The starting design is a 90-residue helical minibinder, modelled against a DUF6194 domain-containing protein from Actinomycetes. All structures and binding effects described here come from computation rather than experiment.

Target sequence: MNAVTAESVVRHIVESFDGVHIVENAGDTFCFYGPDGDVDIARTLPFATVVTGDHYETVSRLDADGAYRLNIGLTKASYVERFGPAPTERDADGVLVTEADYTARDVLMPHPFYASQYWVGVVNPSPATFDLVRPLLVEAYEFAVRKYDNRTARAER

Starting binder: MSEEEKLKELKKELLEAFKEAWDKALKIEDNPDISEEERKKRMEELKEAVRKVKEVAEKMGRDPIEFGLLSFINEIPHEEIRFELYKELQ

Modelled complex:
Amino acid sequence: MNAVTAESVVRHIVESFDGVHIVENAGDTFCFYGPDGDVDIARTLPFATVVTGDHYETVSRLDADGAYRLNIGLTKASYVERFGPAPTERDADGVLVTEADYTARDVLMPHPFYASQYWVGVVNPSPATFDLVRPLLVEAYEFAVRKYDNRTARAER
Amino acid sequence: MSEEEKLKELKKELLEAFKEAWDKALKIEDNPDISEEERKKRMEELKEAVRKVKEVAEKMGRDPIEFGLLSFINEIPHEEIRFELYKELQ
Repeated sequence: MNAVTAESVVRHIVESFDGVHIVENAGDTFCFYGPDGDVDIARTLPFATVVTGDHYETVSRLDADGAYRLNIGLTKASYVERFGPAPTERDADGVLVTEADYTARDVLMPHPFYASQYWVGVVNPSPATFDLVRPLLVEAYEFAVRKYDNRTARAER
Repeated sequence: MSEEEKLKELKKELLEAFKEAWDKALKIEDNPDISEEERKKRMEELKEAVRKVKEVAEKMGRDPIEFGLLSFINEIPHEEIRFELYKELQ
């Protein structure tokens, strides 16, 4: 039985989907759809991220050895189906007020800051949980492909 | 103050600078109905907060891009904000 590490999650994404462009920074990984390797990072949103550490927030306690959060950008419809309406209230630190314990491991939950934009996350998913998350990665990837295709079809560049 | 205490205080200052930058970004993202003039004002406030992050990282002897600033920017799921903040990386 293979452990689900941050590295193995990124490998899965790169191997499962065509046209993935990776940006790495400070131990974090950002997955973009950029076929042909010509992605404008400043104008493109990642469809999935794998973040770790306590560089700029501490809400999920990701500074522990091996800790990471896999974040996935869902469509509104997909998010609402699973979690209901996106949260709108924030605490004093800007963290969305939800029922979630943001330090919990192996639990798919609203993103602590960006569930308002239909992002979800899971800290250190088990193999079983990763199997349940995998269809969400497919949806996020396909959403990114559609956005790219729509933008490219309209562009005169 | 000991070297360890200096680094701890700078790390705290850095996290507070990021917290401020996060607050400024969210005040744009959560408020789509503000006037164009107010949006530009808030964008400049956000850029100022990002510059503060850069200043603190430099006091720690670290490259702000590699230390976490790029990650902060890349997590923002709002194209306009990301585009403007990438200019601050120049």

On the binder's helix 1, L15, F18 and W22 gather around target Y56, while L26 and D30 reach target R90. On helix 3, S71 hydrogen-bonds to target N25 and D28, and E75 pairs with target R69. P77, in the following loop, rests against target Y114, Q117 and W119, and helix 4 runs along the target's I41 to L45 loop. This design is the current lead as the variants begin.

## K19D

What happens when K19, on the binder's helix 1, reverses its charge?

Result: K19D is predicted to be severely damaging. The lysine only grazes target D93, but an aspartate would put one negative charge near another. Repulsion is a plausible cause, though the variant has no reliable bound structure to check.

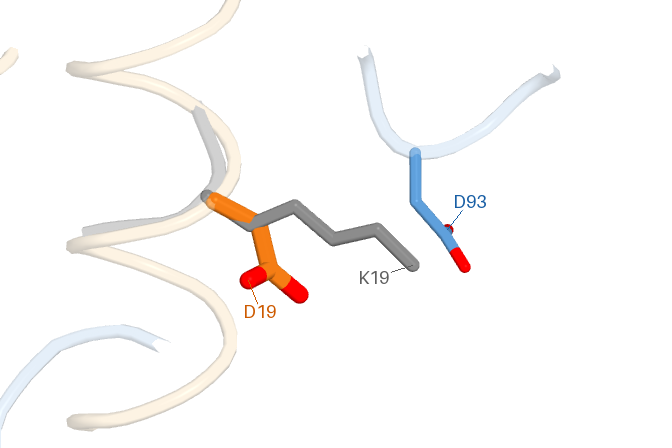
K19D laid onto the earlier design's pose near target D93, with the old side chain gray, the new one orange and target residues blue. The close-ups each come from a single predicted structure, whose polar contacts are dashed; the text counts only contacts that most of the models share.

## E75D

How does a shorter acid fare at binder position 75?

Result: The modelled interface deteriorates sharply with E75D. The glutamate lies against target F30, V51 and Y56, hydrogen-bonds to Y56 and forms a salt bridge with R69. Aspartate is one carbon shorter and may fall short of those partners in this design, but its placement is too uncertain to tell.

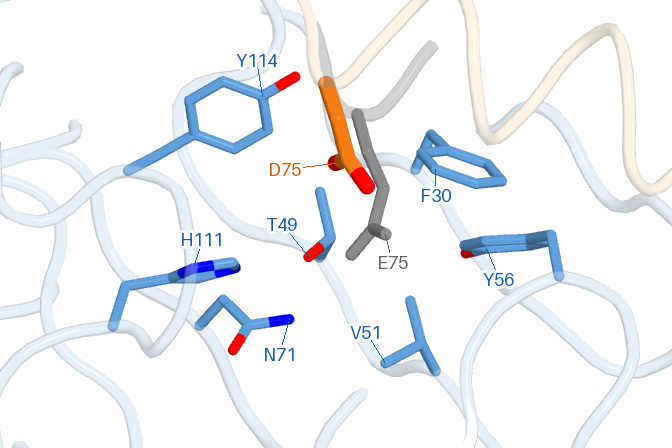
E75D overlaid on the earlier pose, among target F30, V51 and Y56.

## L26Y+N74E

What do a tyrosine on helix 1 and a glutamate on helix 3 do together?

Result: L26Y+N74E is predicted to do heavy damage. Binder Y26 keeps the leucine's contacts with target R90 and G94 but loses Y114, while binder E74 still meets target F30. Binder R82 gains target L45, and binder E75 loses its salt bridge to target R69. The new acid may disturb its neighbour, though either mutation could be responsible.

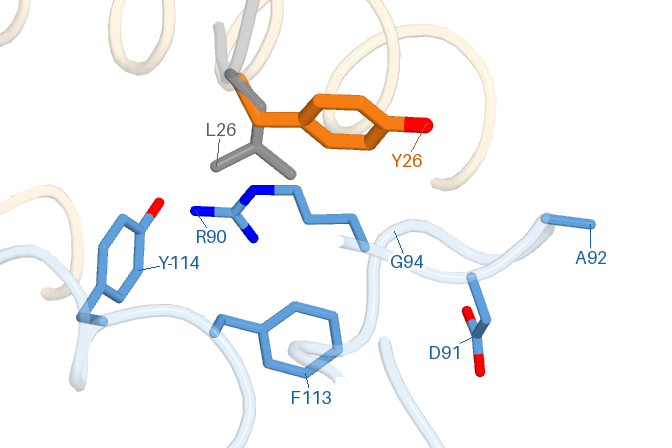
L26Y beside target R90, G94 and Y114.

## F18K+F72V

What if the binder's F18 and F72 become lysine and valine?

Result: With F18K+F72V, the modelled interface is far worse. Both rings originally press on target Y56, from helices 1 and 3. No dependable pose emerges, but a charged chain and a small branched one probably undo that hydrophobic enclosure.

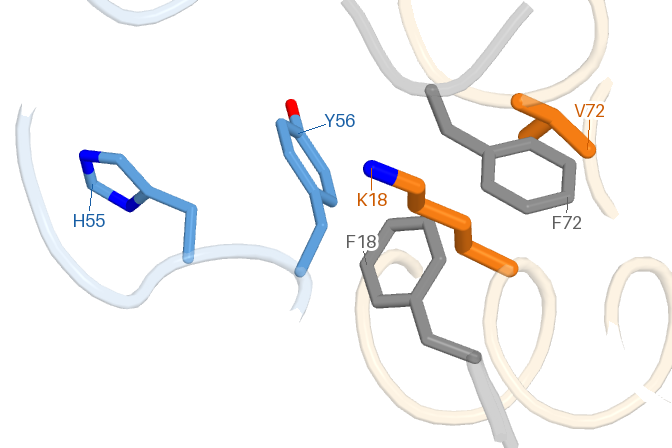
F18K+F72V with target H55 and Y56.

## P77L

Can leucine stand in for the binder's loop proline?

Result: P77L is predicted to be highly damaging. Proline's compact ring nestles against target Y114, Q117 and W119, whereas the leucine variant cannot be placed with confidence. The longer, branched side chain may fit poorly on this aromatic surface.

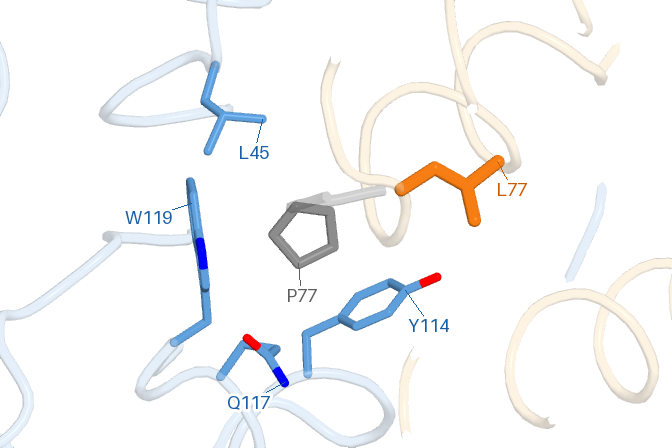
P77L overlaid on the earlier pose, with target L45, Y114, Q117 and W119.

## D23K

What follows from turning the binder's D23, on helix 1, into lysine?

Result: The modelled interface improves, and the D23K variant becomes the current lead. The aspartate has no lasting partner, but the lysine lies against target D93, and binder L15 also picks up target T58. A positive side chain probably suits this acidic spot, consistent with the cost of K19D one turn away.

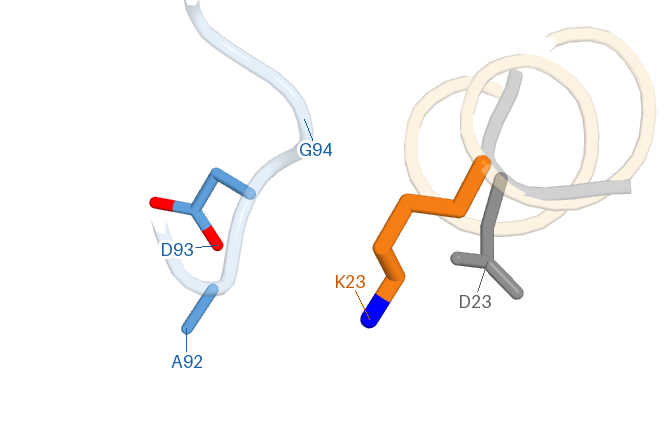
D23K next to target A92, D93 and G94.

## F83E

How does helix 4 respond to glutamate in place of F83?

Result: F83E is predicted to be tolerated, with no clear gain, and is not kept. Both side chains lie against target R43, and glutamate adds a salt bridge to it. That attraction may simply offset the loss of the ring's broad contact with arginine.

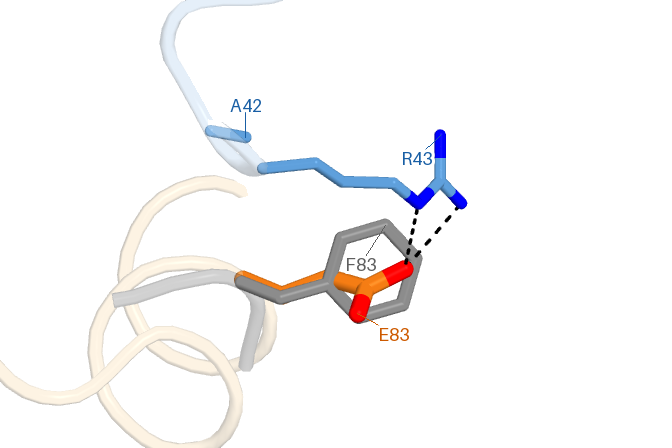
F83E with target A42 and R43.

## P77A

What does alanine do at binder position 77?

Result: The modelled interface holds steady with P77A, and the current lead keeps its proline. Alanine still touches target Y114 and W119, although both it and binder H78 lose target Q117, and binder F83 gains target A42. Set beside P77L, this suggests that compactness matters more than the proline ring itself.

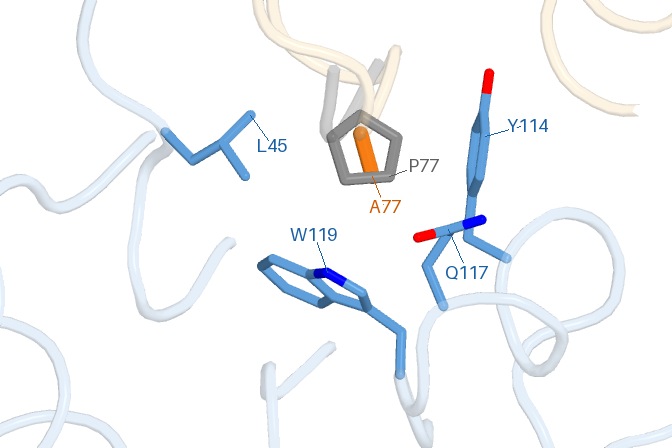
P77A facing target Y114, Q117 and W119.

## S71H

What happens when histidine replaces S71 on the binder's helix 3?

Result: S71H carries a large predicted penalty. Serine hydrogen-bonds to target D28 and to both the backbone and side chain of target N25. Histidine keeps the D28 bond and reaches target V51, but gives up N25. Binder F72 also loses target Y56, and binder E75 its salt bridge, suggesting that the bulkier ring shifts the helix.

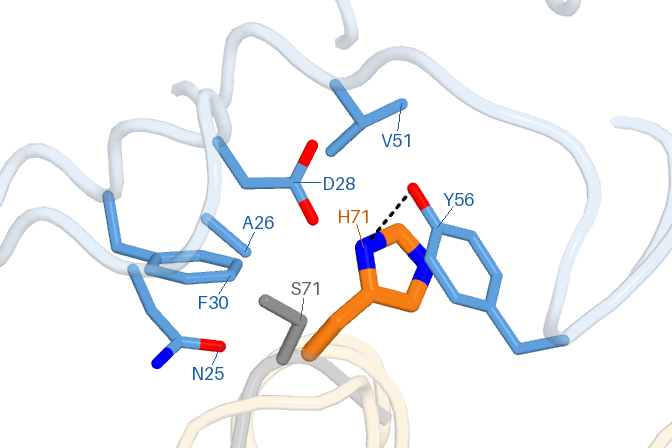
S71H among target N25, D28, F30, V51 and Y56.

## L15Q+R82V

What comes of pairing glutamine at binder position 15 with valine at 82?

Result: L15Q+R82V leaves the modelled interface about level and is not carried forward. Binder Q15 trades packing against target Y56 and T58 for a hydrogen bond to the backbone of target D54. Valine loses the arginine's bonds to the backbone of target I41 and T44 and only skims that loop. Those bonds may be dispensable, or the glutamine may compensate.

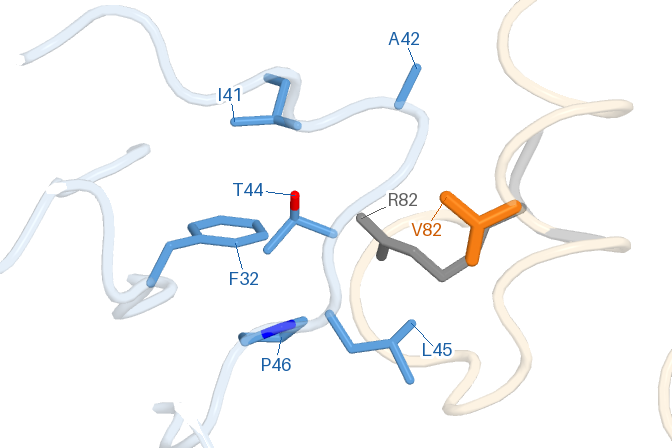
R82V near target I41, A42, T44 and L45.

## R82P

And if the binder's R82 becomes proline?

Result: The modelled interface deteriorates badly under R82P, with no trustworthy pose. Since valine is tolerated here alongside L15Q, losing the arginine is unlikely to be the whole story. Proline lacks the backbone NH that a helix uses for hydrogen bonding, so it probably distorts helix 4.

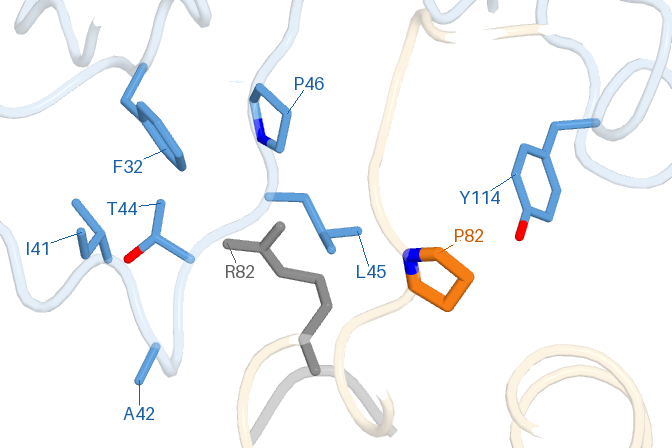
R82P overlaid on the earlier pose, by target I41, A42, T44 and L45.

## E29I+E75D

How does E75D behave in the current lead when joined by E29I?

Result: The pair is predicted to be tolerated, but is not adopted. Binder I29 loses the glutamate's hydrogen bond to target Y114 while packing against it and Q117. Binder D75 retains only the hydrogen bond to target Y56, and binder F83 gains a backbone bond with target A42. The contrast with E75D alone could reflect E29I, the inherited D23K or both; the contacts do not settle it.

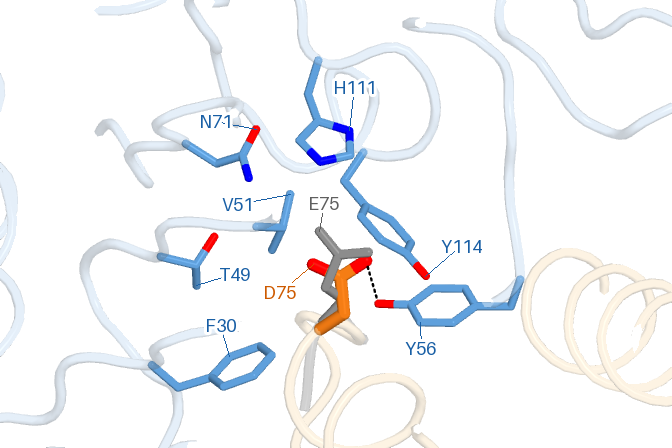
E75D with target F30, V51 and Y56.

## K23R+H78E

What if the binder takes arginine at 23 and glutamate at loop position 78?

Result: K23R+H78E is predicted to be very damaging. In the current lead, K23 meets target D93 and H78 meets target Q117, but the variant finds no convincing pose. Arginine preserves the positive charge, which casts suspicion on the new acid, although neither mutation is tested alone.

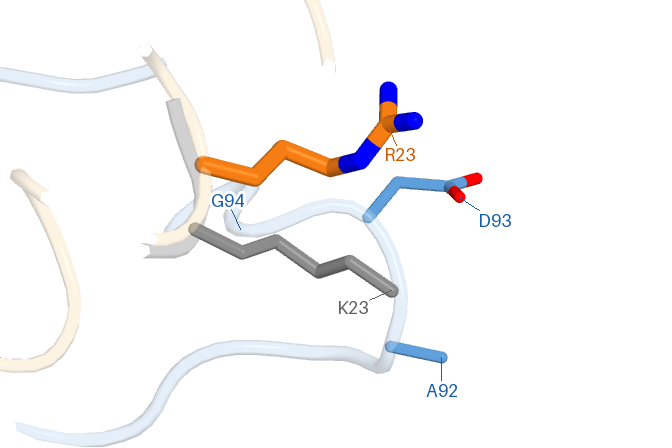
K23R beside target A92, D93 and G94.

## L69R+L70F

How do arginine and phenylalanine compare with two adjacent leucines on helix 3?

Result: The modelled interface deteriorates steeply with L69R+L70F. Binder R69 reaches target I41, where leucine only brushed target N25, and binder F70 adds target V23 and a backbone bond to N25. However, binder I65 and S71 lose their own backbone bonds to N25. The new contacts may come at the expense of a better arrangement.

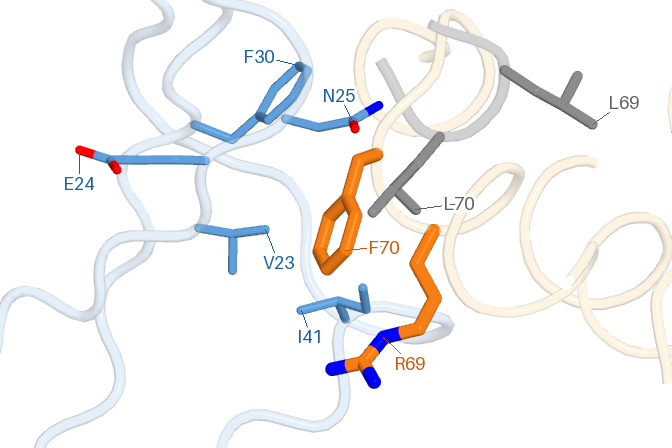
L69R+L70F with target V23, N25 and I41.

## W22R+H78N

What is the effect of arginine at binder position 22 together with asparagine at 78?

Result: W22R+H78N is predicted to be advantageous, and both mutations join D23K in the current lead. The tryptophan touches target Y56, E57, F113 and Y114; arginine keeps F113 and hydrogen-bonds to Y114. Binder N78 leaves target Q117 and only brushes L45. Binder K23 gains a bond to the backbone of target A92, while binder E29 loses target Y114. Arginine's ability to both pack and donate hydrogen bonds may suit this aromatic patch, but neither mutation can be credited separately.

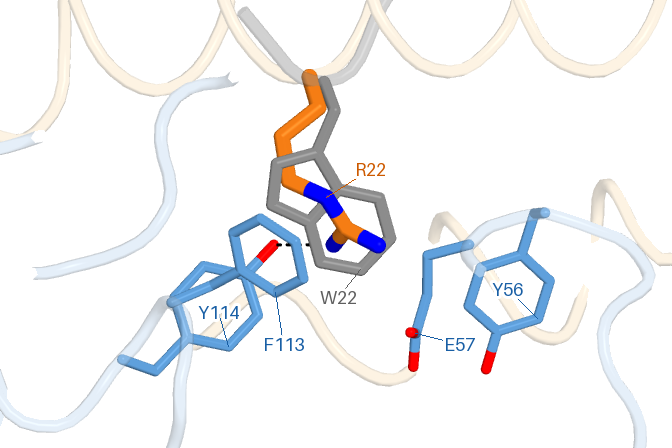
W22R among target Y56, E57, F113 and Y114.

## S71Q+P77Y

What happens with glutamine at binder position 71 and tyrosine at 77?

Result: S71Q+P77Y is predicted to be damaging, so the current lead stands. Tyrosine lies against target P46, H111, Y114 and W119 and hydrogen-bonds to T49, so a large residue can find room here. Glutamine still touches target N25 and D28 but makes none of serine's hydrogen bonds, and binder I65 loses its bond to N25. Those losses may outweigh the added packing, though the two effects are not separated.

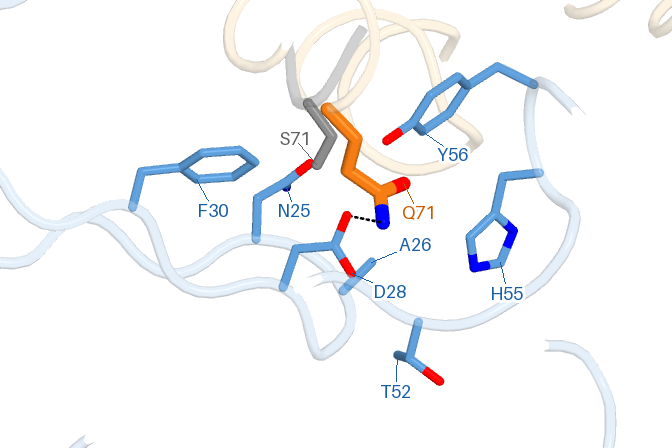
S71Q near target N25, D28, H55 and Y56.

## The best design and what the target favors

The best design overall is D23K+W22R+H78N, with a confidently modelled interface that is predicted to be far better than the starting one.

Final binder: MSEEEKLKELKKELLEAFKEARKKALKIEDNPDISEEERKKRMEELKEAVRKVKEVAEKMGRDPIEFGLLSFINEIPNEEIRFELYKELQ

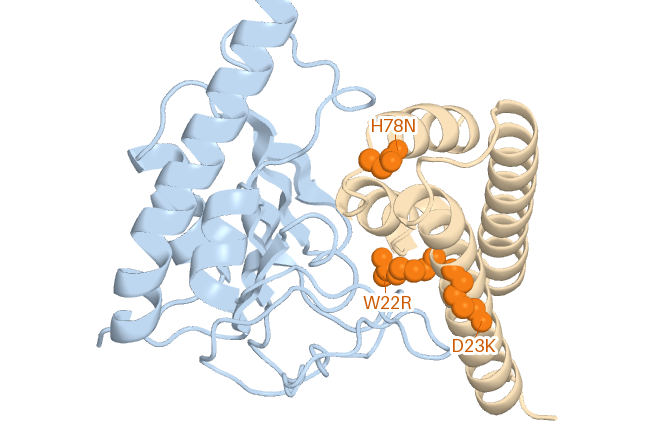
The final complex, with the target pale blue, the binder pale orange and side chains that differ from the start as orange spheres.

The predictions favor a hydrophobic surround for target Y56, supplied by binder F18 and F72, and a small hydrogen-bonding serine at binder position 71 for target N25 and D28. Glutamate is the safer choice at binder position 75, reaching target Y56 and R69, since aspartate is tolerated in only one of two settings. At position 77, compact proline or alanine suits target Y114 and W119.

On helix 1, the models favor lysines at 19 and 23 facing target D93, and arginine at 22 against target F113 and Y114, at least when paired with binder N78. Helix 4 appears more forgiving, accepting glutamate at 83 and, alongside L15Q, valine at 82.

The predictions argue against acids near target D93, leucine at binder position 77, proline at 82, and larger side chains that disturb the hydrogen bonds around target N25, even when they add contacts of their own.